# Side-chain changes in a nanobody against an archaeal CRM domain protein

The target is a CRM domain-containing protein from the TACK group of archaea, and the sequence used here may be one domain of it. The site lies across several helices and their adjoining loops, where acidic and basic side chains mix with hydrophobic ones and with exposed backbone.

Target sequence: MDKKLRKLKEMVQQRSADVIIGKKGVYEGIINEIKRRLEQKGIIKVKLLKSCIAVEGKDRKELAKYIAQLVNAQLLDIRGRTFVLYKPKEKIRSKHRSKENKFFM

Starting nanobody (VHH): QVQLQESGGGLVQPGGSLRLSCAASGFISRIYEMRWYRQAPGEEREFVAFIDLGSGSTNYADSVKGRFTISRDNGKNTLYLQMNSLKPEDTAVYFCVAIDRTAARSWGQGTQVTVSS

Predicted structure:
């Protein structure tokens, strides 16, 4: 992890979570919310309530990896029941390439 | 849309066995995980088991480990829950759930399991 990204991760870890997941678990609406915030901010913190862990049948580390895959983001850190997702924003700059957005993963 | 239809519930004595089935139809090609949940009267819905349809990986609630087995029919759209050594506390409505890549969840109507002497 480069020095700039590590510093950004530490700043995000010091603030309140951008998304909190509770007893409804990892449903479509919350995944869409995570995607939207990642598109806006590039890096976010997610918190898992104990009720989320119970209803999903996955531990906190499994859930973090699972959610990272669902939103196609890099998992940078896991601390307790929180984790940090990262998705770079480089593709916003050019209007000529709107057609390729669906193809790049 | 995915449609799920559970079957195989019923009344059984403690120590007995049942096999639940869940037939999936509709847009099933996008489903990557299937689960069983259960709900007893007056209680919150409880996780029972899941299977990842890609890897075949499974997990179980501690209360059912060693007694219940989740599986699927090879190349077919049917999920199973083999329930052995049944106890009165296993009495509940059992629900089948299918999860697609967008995290959308489709639920069956449920099948009643009653374990009573």
């Amino acid at each position: 992890m480069d020095k700039k990204l590590r510093k950004l991760k530490e700043m995000v870890q010091q603030r309140s979570a951008d998304v909190i997941i509770g007893k409804k678990g990892v449903y479509e609406g919350i995944i869409n919310e995570i995607k939207r915030r990642l598109e806006q901010k590039g890096i976010i913190k997610v918190k898992l309530l104990k009720s989320c862990i119970a209803v999903e049948g996955k531990d906190r580390k499994e859930l973090a990896k699972y959610i990272a895959q669902l939103v196609n983001a890099q998992l940078l850190d896991i601390r307790g029941r929180t984790f940090v997702l990262y998705k770079p924003k480089e593709k916003i700059r050019s209007k000529h390439r709107s057609k390729e957005n669906k193809f790049f993963m | 849309q995915v449609q799920l239809q559970e079957s195989g519930g019923g009344l059984v004595q403690p120590g007995g066995s049942l096999r639940l089935s869940c037939a999936a139809s509709g847009f099933i090609s996008r489903i990557y995980e299937m689960r069983w949940y259960r709900q007893a009267p007056g209680e919150e819905r409880e996780f029972v088991a899941f299977i990842d349809l890609g890897s075949g990986s499974t997990n179980y609630a501690d209360s059912v480990k060693g007694r219940f087995t989740i599986s699927r029919d090879n190349g077919k759209n049917t999920l199973y829950l083999q329930m052995n050594s049944l106890k009165p506390e296993d009495t509940a409505v059992y629900f089948c759930v299918a999860i697609d890549r967008t995290a959308a969840r489709s639920w069956g109507q449920g099948t009643q399991v009653t374990v009573s002497s």

Numbering runs sequentially along each chain and follows no antibody scheme. All structures and effects on binding described here come from computation, and none has been measured. Each variant is compared with the parent, meaning the best design up to that point.

In the starting model, the nanobody's CDR1 meets target Glu56, Lys58 and Tyr66, while CDR3 reaches target Val26, Glu28, Ile31 and Glu56. CDR2 and the framework residues Tyr37 and Phe47 lie along the target stretch from Val55 to Lys58.

## Glycine in place of Arg35

Glycine in place of Arg35, in CDR1, is expected to hurt binding badly. The arginine forms a salt bridge with target Glu56, although it also sits near the like charge of target Lys58. Without it, the model finds no reliable placement for the nanobody, which suggests that the salt bridge is worth more than the repulsion costs.

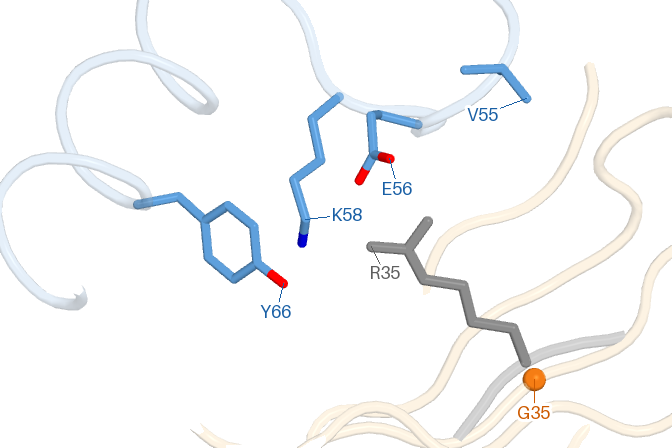
Glycine in place of Arg35, overlaid on the parent's pose near target Val55, Glu56, Lys58 and Tyr66, with the old side chain gray, the new residue orange and the target's residues blue. Throughout, dashed lines are the polar contacts of just the one model drawn; a bond that most other predictions lack is treated as absent in the text.

## Isoleucine in place of Ala103

In CDR3, isoleucine in place of Ala103 is expected to hurt. The alanine rests against target Ile31, and its backbone hydrogen-bonds to that of target Glu28. Isoleucine touches target Glu28, Ile31 and Leu70 but lacks the backbone bond. Despite the wider contact, its branched bulk may keep the loop from sitting close.

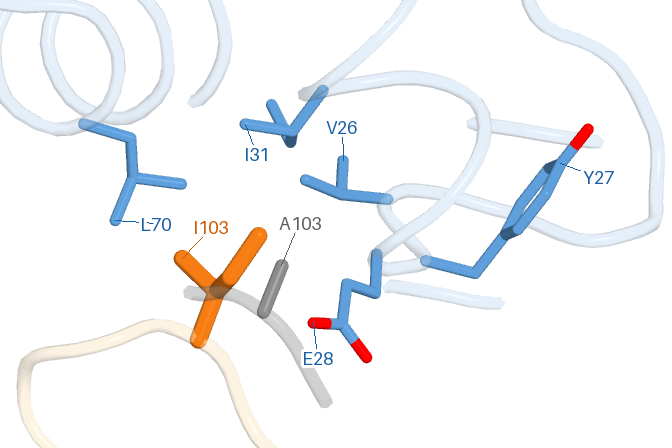
Isoleucine in place of Ala103, with target Val26, Tyr27, Glu28, Ile31 and Leu70.

## Proline in place of Arg105

Proline in place of Arg105, also in CDR3, is expected to hurt severely. This arginine hydrogen-bonds to the backbone of target Val26 and pairs with target Glu56. Proline has neither a charge nor a hydrogen-bond donor, and it restricts the backbone. Any of these could explain why the variant has no dependable binding position.

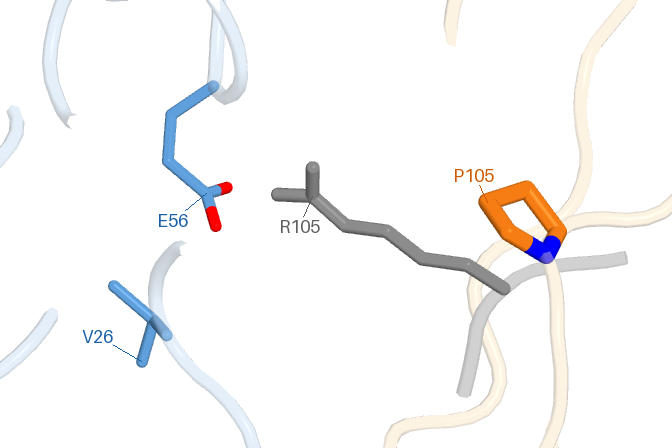
Proline in place of Arg105, with target Val26 and Glu56.

## Isoleucine in place of Tyr32

Isoleucine in place of Tyr32, in CDR1, is expected to help a great deal. The tyrosine lies against target Tyr66 and hydrogen-bonds to it, whereas isoleucine only grazes target Leu70. The nanobody's neighbouring Glu33 now takes up a hydrogen bond to Tyr66. Removing the ring may let the loop settle better, though the contacts do not fully explain so large a gain. This variant becomes the parent.

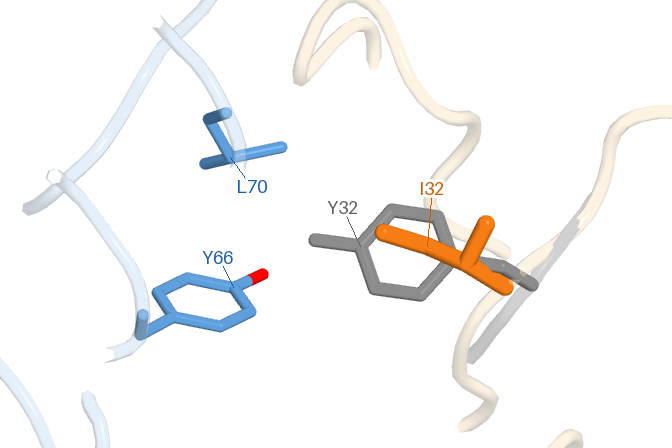
Isoleucine in place of Tyr32, with target Tyr66 and Leu70.

## Lysine in place of Arg105

With lysine in place of Arg105, predicted binding is about the same. Lysine keeps both the bond to the target's Val26 backbone and the salt bridge with Glu56, so either long cation seems to serve. Nearby, the nanobody's Ala103 gains contact with target Val26 and Tyr27. Meanwhile Glu33 loses its bond to target Tyr66, Arg35 its bond to the target's Glu56 backbone, and Tyr37 its packing against target Val55. The parent is retained.

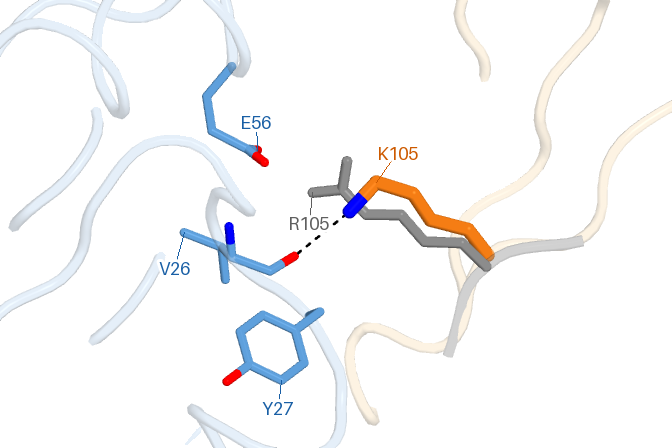
Lysine in place of Arg105, with target Val26, Tyr27 and Glu56.

## Leucine in place of Arg35

Leucine in place of Arg35 is expected to hurt heavily. In this parent, the arginine engages both the carboxylate and the backbone of target Glu56. Leucine offers bulk but can make neither interaction, and the modelled complex becomes uncertain. Filling the space is apparently not enough.

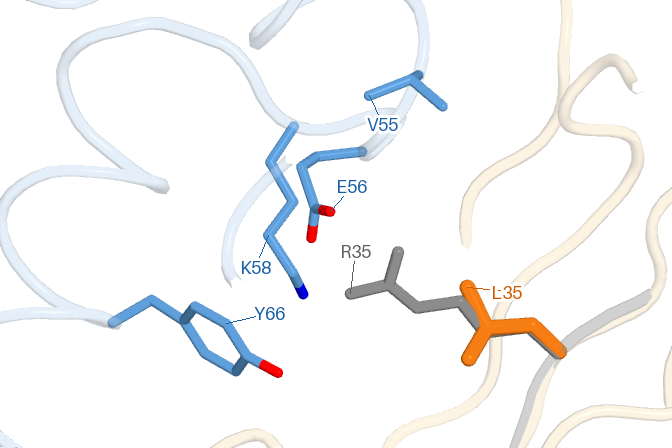
Leucine in place of Arg35, overlaid on the parent's pose near target Val55, Glu56, Lys58 and Tyr66.

## Lysine in place of Ala104

Lysine in place of Ala104, in CDR3, is expected to make little difference. The alanine only brushes target Glu28. Lysine lies more fully against it, but the nanobody's Thr102 loses its hydrogen bond to the same glutamate, so gain and loss may cancel. Ala104 stays.

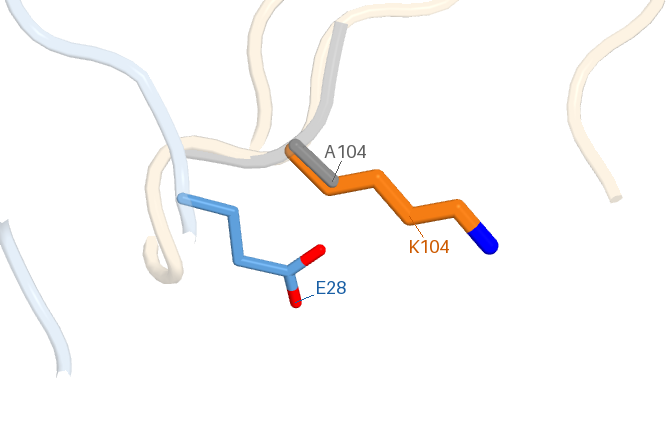
Lysine in place of Ala104, with target Glu28.

## Serine in place of Phe50

Serine in place of Phe50, in CDR2, leaves predicted binding essentially level. The ring leans on target Lys58, while serine makes no lasting contact. Hydrogen bonds to the target backbone also disappear, from the nanobody's Arg35 to Glu56, Asn59 to Gly57 and Ala103 to Glu28. The contacts do not explain why this costs so little, but the ring and these bonds appear dispensable here. The parent remains as it is.

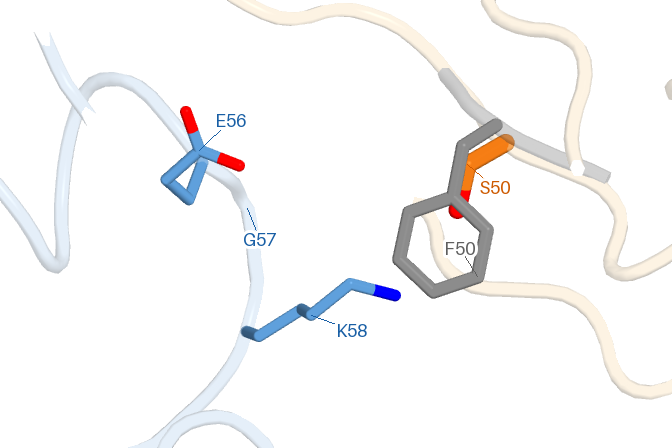
Serine in place of Phe50, with target Glu56, Gly57 and Lys58.

## Arginine in place of Ala104

Arginine in place of Ala104 is expected neither to help nor to hurt. It goes beyond the alanine's light touch, lying against target Glu28 and forming a salt bridge with it. As with lysine, however, the nanobody's Thr102 gives up its bond to Glu28. The glutamate seems merely to trade partners, and the change is not kept.

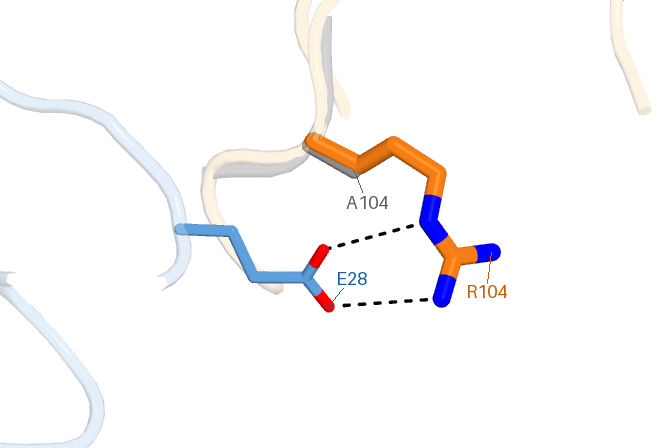
Arginine in place of Ala104, with target Glu28.

## Threonine in place of Arg35

Threonine in place of Arg35 is expected to hurt greatly. It is polar, but short and uncharged, and so a poor substitute for the arginine's grip on target Glu56. Again no trustworthy complex emerges. Glycine, leucine and threonine all point to a need for reach and positive charge here.

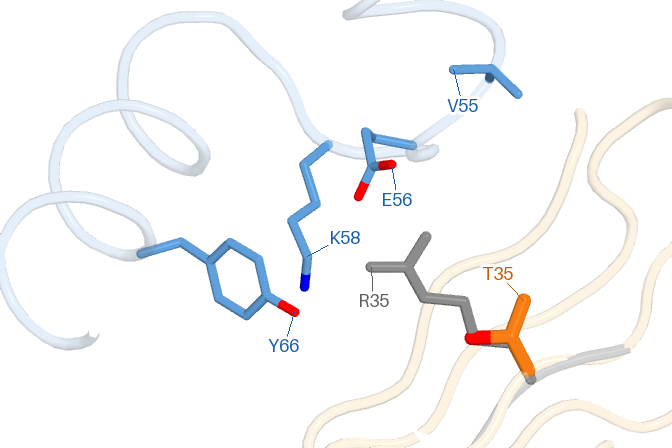
Threonine in place of Arg35, overlaid on the parent's pose near target Val55, Glu56, Lys58 and Tyr66.

## Serine in place of Phe50, glutamine in place of Ser57, lysine in place of Arg105

Together, serine in place of Phe50, glutamine in place of Ser57 and lysine in place of Arg105 are expected to help. In CDR2, Ser50 gives up the contact with target Lys58, and Gln57 hydrogen-bonds to target Glu62, which the shorter serine does not engage. Lys105 preserves the links to target Val26 and Glu56.

The nanobody's CDR3 also packs more widely, with Thr102 against target Glu28 and Ala103 against target Val26 and Tyr27. The bonds from Arg35 and Ala103 to the target backbone are lost. Since Ser50 and Lys105 are each neutral alone, Gln57 is a plausible contributor, but no variant separates it from the combination. All three changes pass into the new parent.

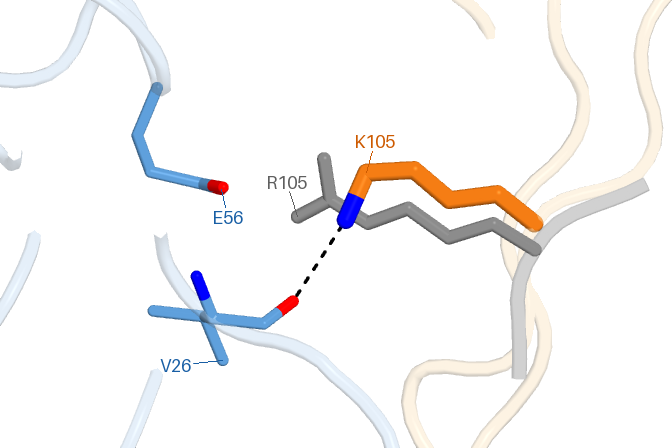
Lysine in place of Arg105, with target Val26 and Glu56.

## Glutamate in place of Thr102

Glutamate in place of Thr102, in CDR3, has no appreciable predicted effect. Threonine both touches target Glu28 and hydrogen-bonds to it. Glutamate keeps the packing and exchanges the bond for a salt bridge with target Lys35, apparently an even trade. Thr102 is retained.

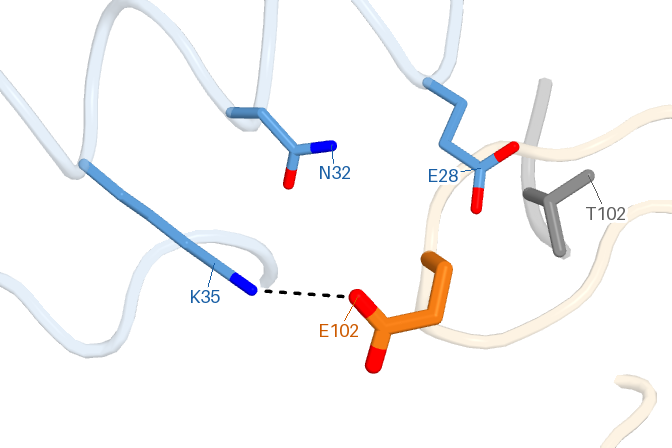
Glutamate in place of Thr102, with target Glu28, Asn32 and Lys35.

## Threonine in place of Arg101

Predicted binding scarcely moves with threonine in place of Arg101. Either residue makes only glancing contact with target Leu70, so this CDR3 side chain probably contributes little to the interface. The parent keeps its arginine.

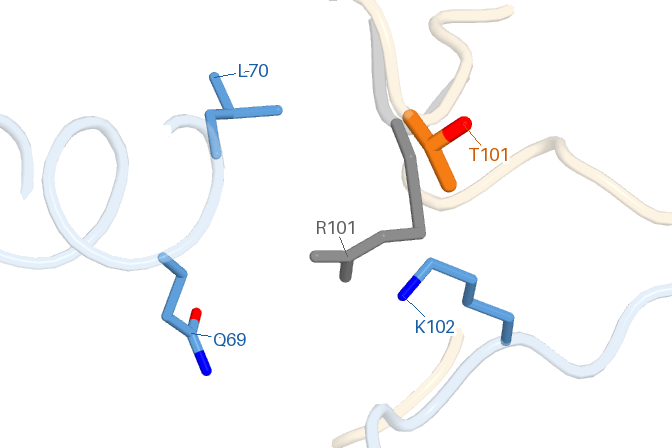
Threonine in place of Arg101, with target Gln69, Leu70 and Lys102.

## Serine in place of Gln57, aspartate in place of Asn59, glutamate in place of Asp100

Serine in place of Gln57, aspartate in place of Asn59 and glutamate in place of Asp100 are jointly expected to hurt. In CDR2, Ser57 drops the hydrogen bond to target Glu62, and Asp59 puts a negative charge near that glutamate, where asparagine makes only light contact. In CDR3, Glu100 loses the aspartate's faint touch on target Leu70.

The nanobody's Phe47 also leaves target Glu56, and Thr102 loses its bond to target Glu28. A less welcoming environment for Glu62 is a reasonable explanation, although no single change can be blamed. None is carried forward.

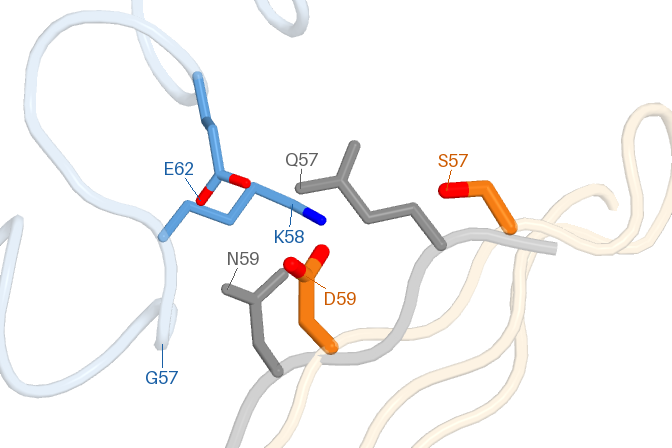
Aspartate in place of Asn59 and serine in place of Gln57, with target Gly57, Lys58 and Glu62.

## Asparagine in place of Lys105

Asparagine in place of Lys105 is expected to hurt. The lysine's links to the target's Val26 backbone and Glu56 both vanish, and asparagine finds no stable partner. Alongside the proline result and the equivalence of arginine and lysine, this suggests that the position needs a long, positive side chain. Lys105 stays.

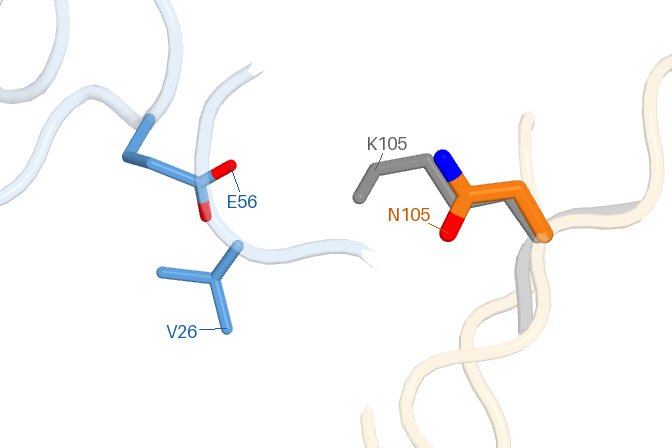
Asparagine in place of Lys105, with target Val26 and Glu56.

## Tyrosine in place of Asp52

Tyrosine in place of Asp52, in CDR2, is expected to help. The aspartate has no consistent contact with the target. Tyrosine hydrogen-bonds to target Lys58 and Glu62, and lies against both as well as target Tyr66 and Met105. The nanobody's Ser55 also gains hydrogen bonds to the backbone of Met105. A large ring with a polar tip probably suits this mixed charged and hydrophobic patch. The change is kept.

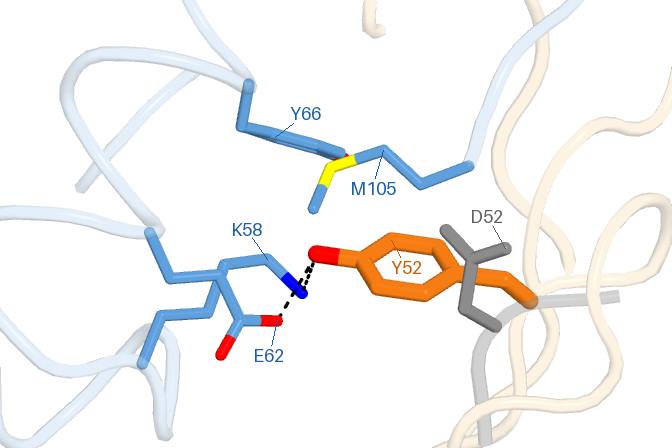
Tyrosine in place of Asp52, with target Lys58, Glu62, Tyr66 and Met105.

## The resulting design

The Tyr52 variant is the best design overall, differing from the start by Ile32, Ser50, Tyr52, Gln57 and Lys105. It is predicted to bind far better than the starting nanobody, and its interface is modelled with confidence.

Final nanobody: QVQLQESGGGLVQPGGSLRLSCAASGFISRIIEMRWYRQAPGEEREFVASIYLGSGQTNYADSVKGRFTISRDNGKNTLYLQMNSLKPEDTAVYFCVAIDRTAAKSWGQGTQVTVSS

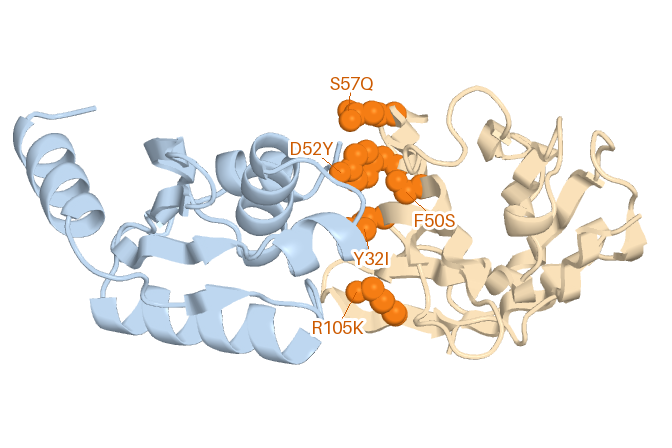
The whole final complex, with the target pale blue, the nanobody pale orange and the side chains that differ from the start as orange spheres.

## What this target wants from a binder

Above all, the predictions favor long, positive side chains around target Glu56. Nanobody position 35 wants arginine, and position 105 takes arginine or lysine, which also bonds to the target's Val26 backbone. Every uncharged replacement tried at these positions is expected to hurt.

Around target Lys58, Glu62 and Tyr66, the predictions favor tyrosine at nanobody position 52. In the final model, the nanobody's Gln57 and Asn59 hydrogen-bond to Glu62, and Glu33 engages Lys58 and Tyr66. Framework Tyr37 and Phe47 hold the target stretch from Val55 to Gly57. Position 32 does much better with isoleucine, which ends up against target Phe104, than with tyrosine.

Position 103 is best kept small, with alanine favored over isoleucine beside target Val26, Tyr27 and Ile31. An acid at position 59, next to target Glu62, deserves caution, though it is tested only in combination. The single changes tried at nanobody positions 50, 101, 102 and 104 offer no predicted gain, even when they add a salt bridge.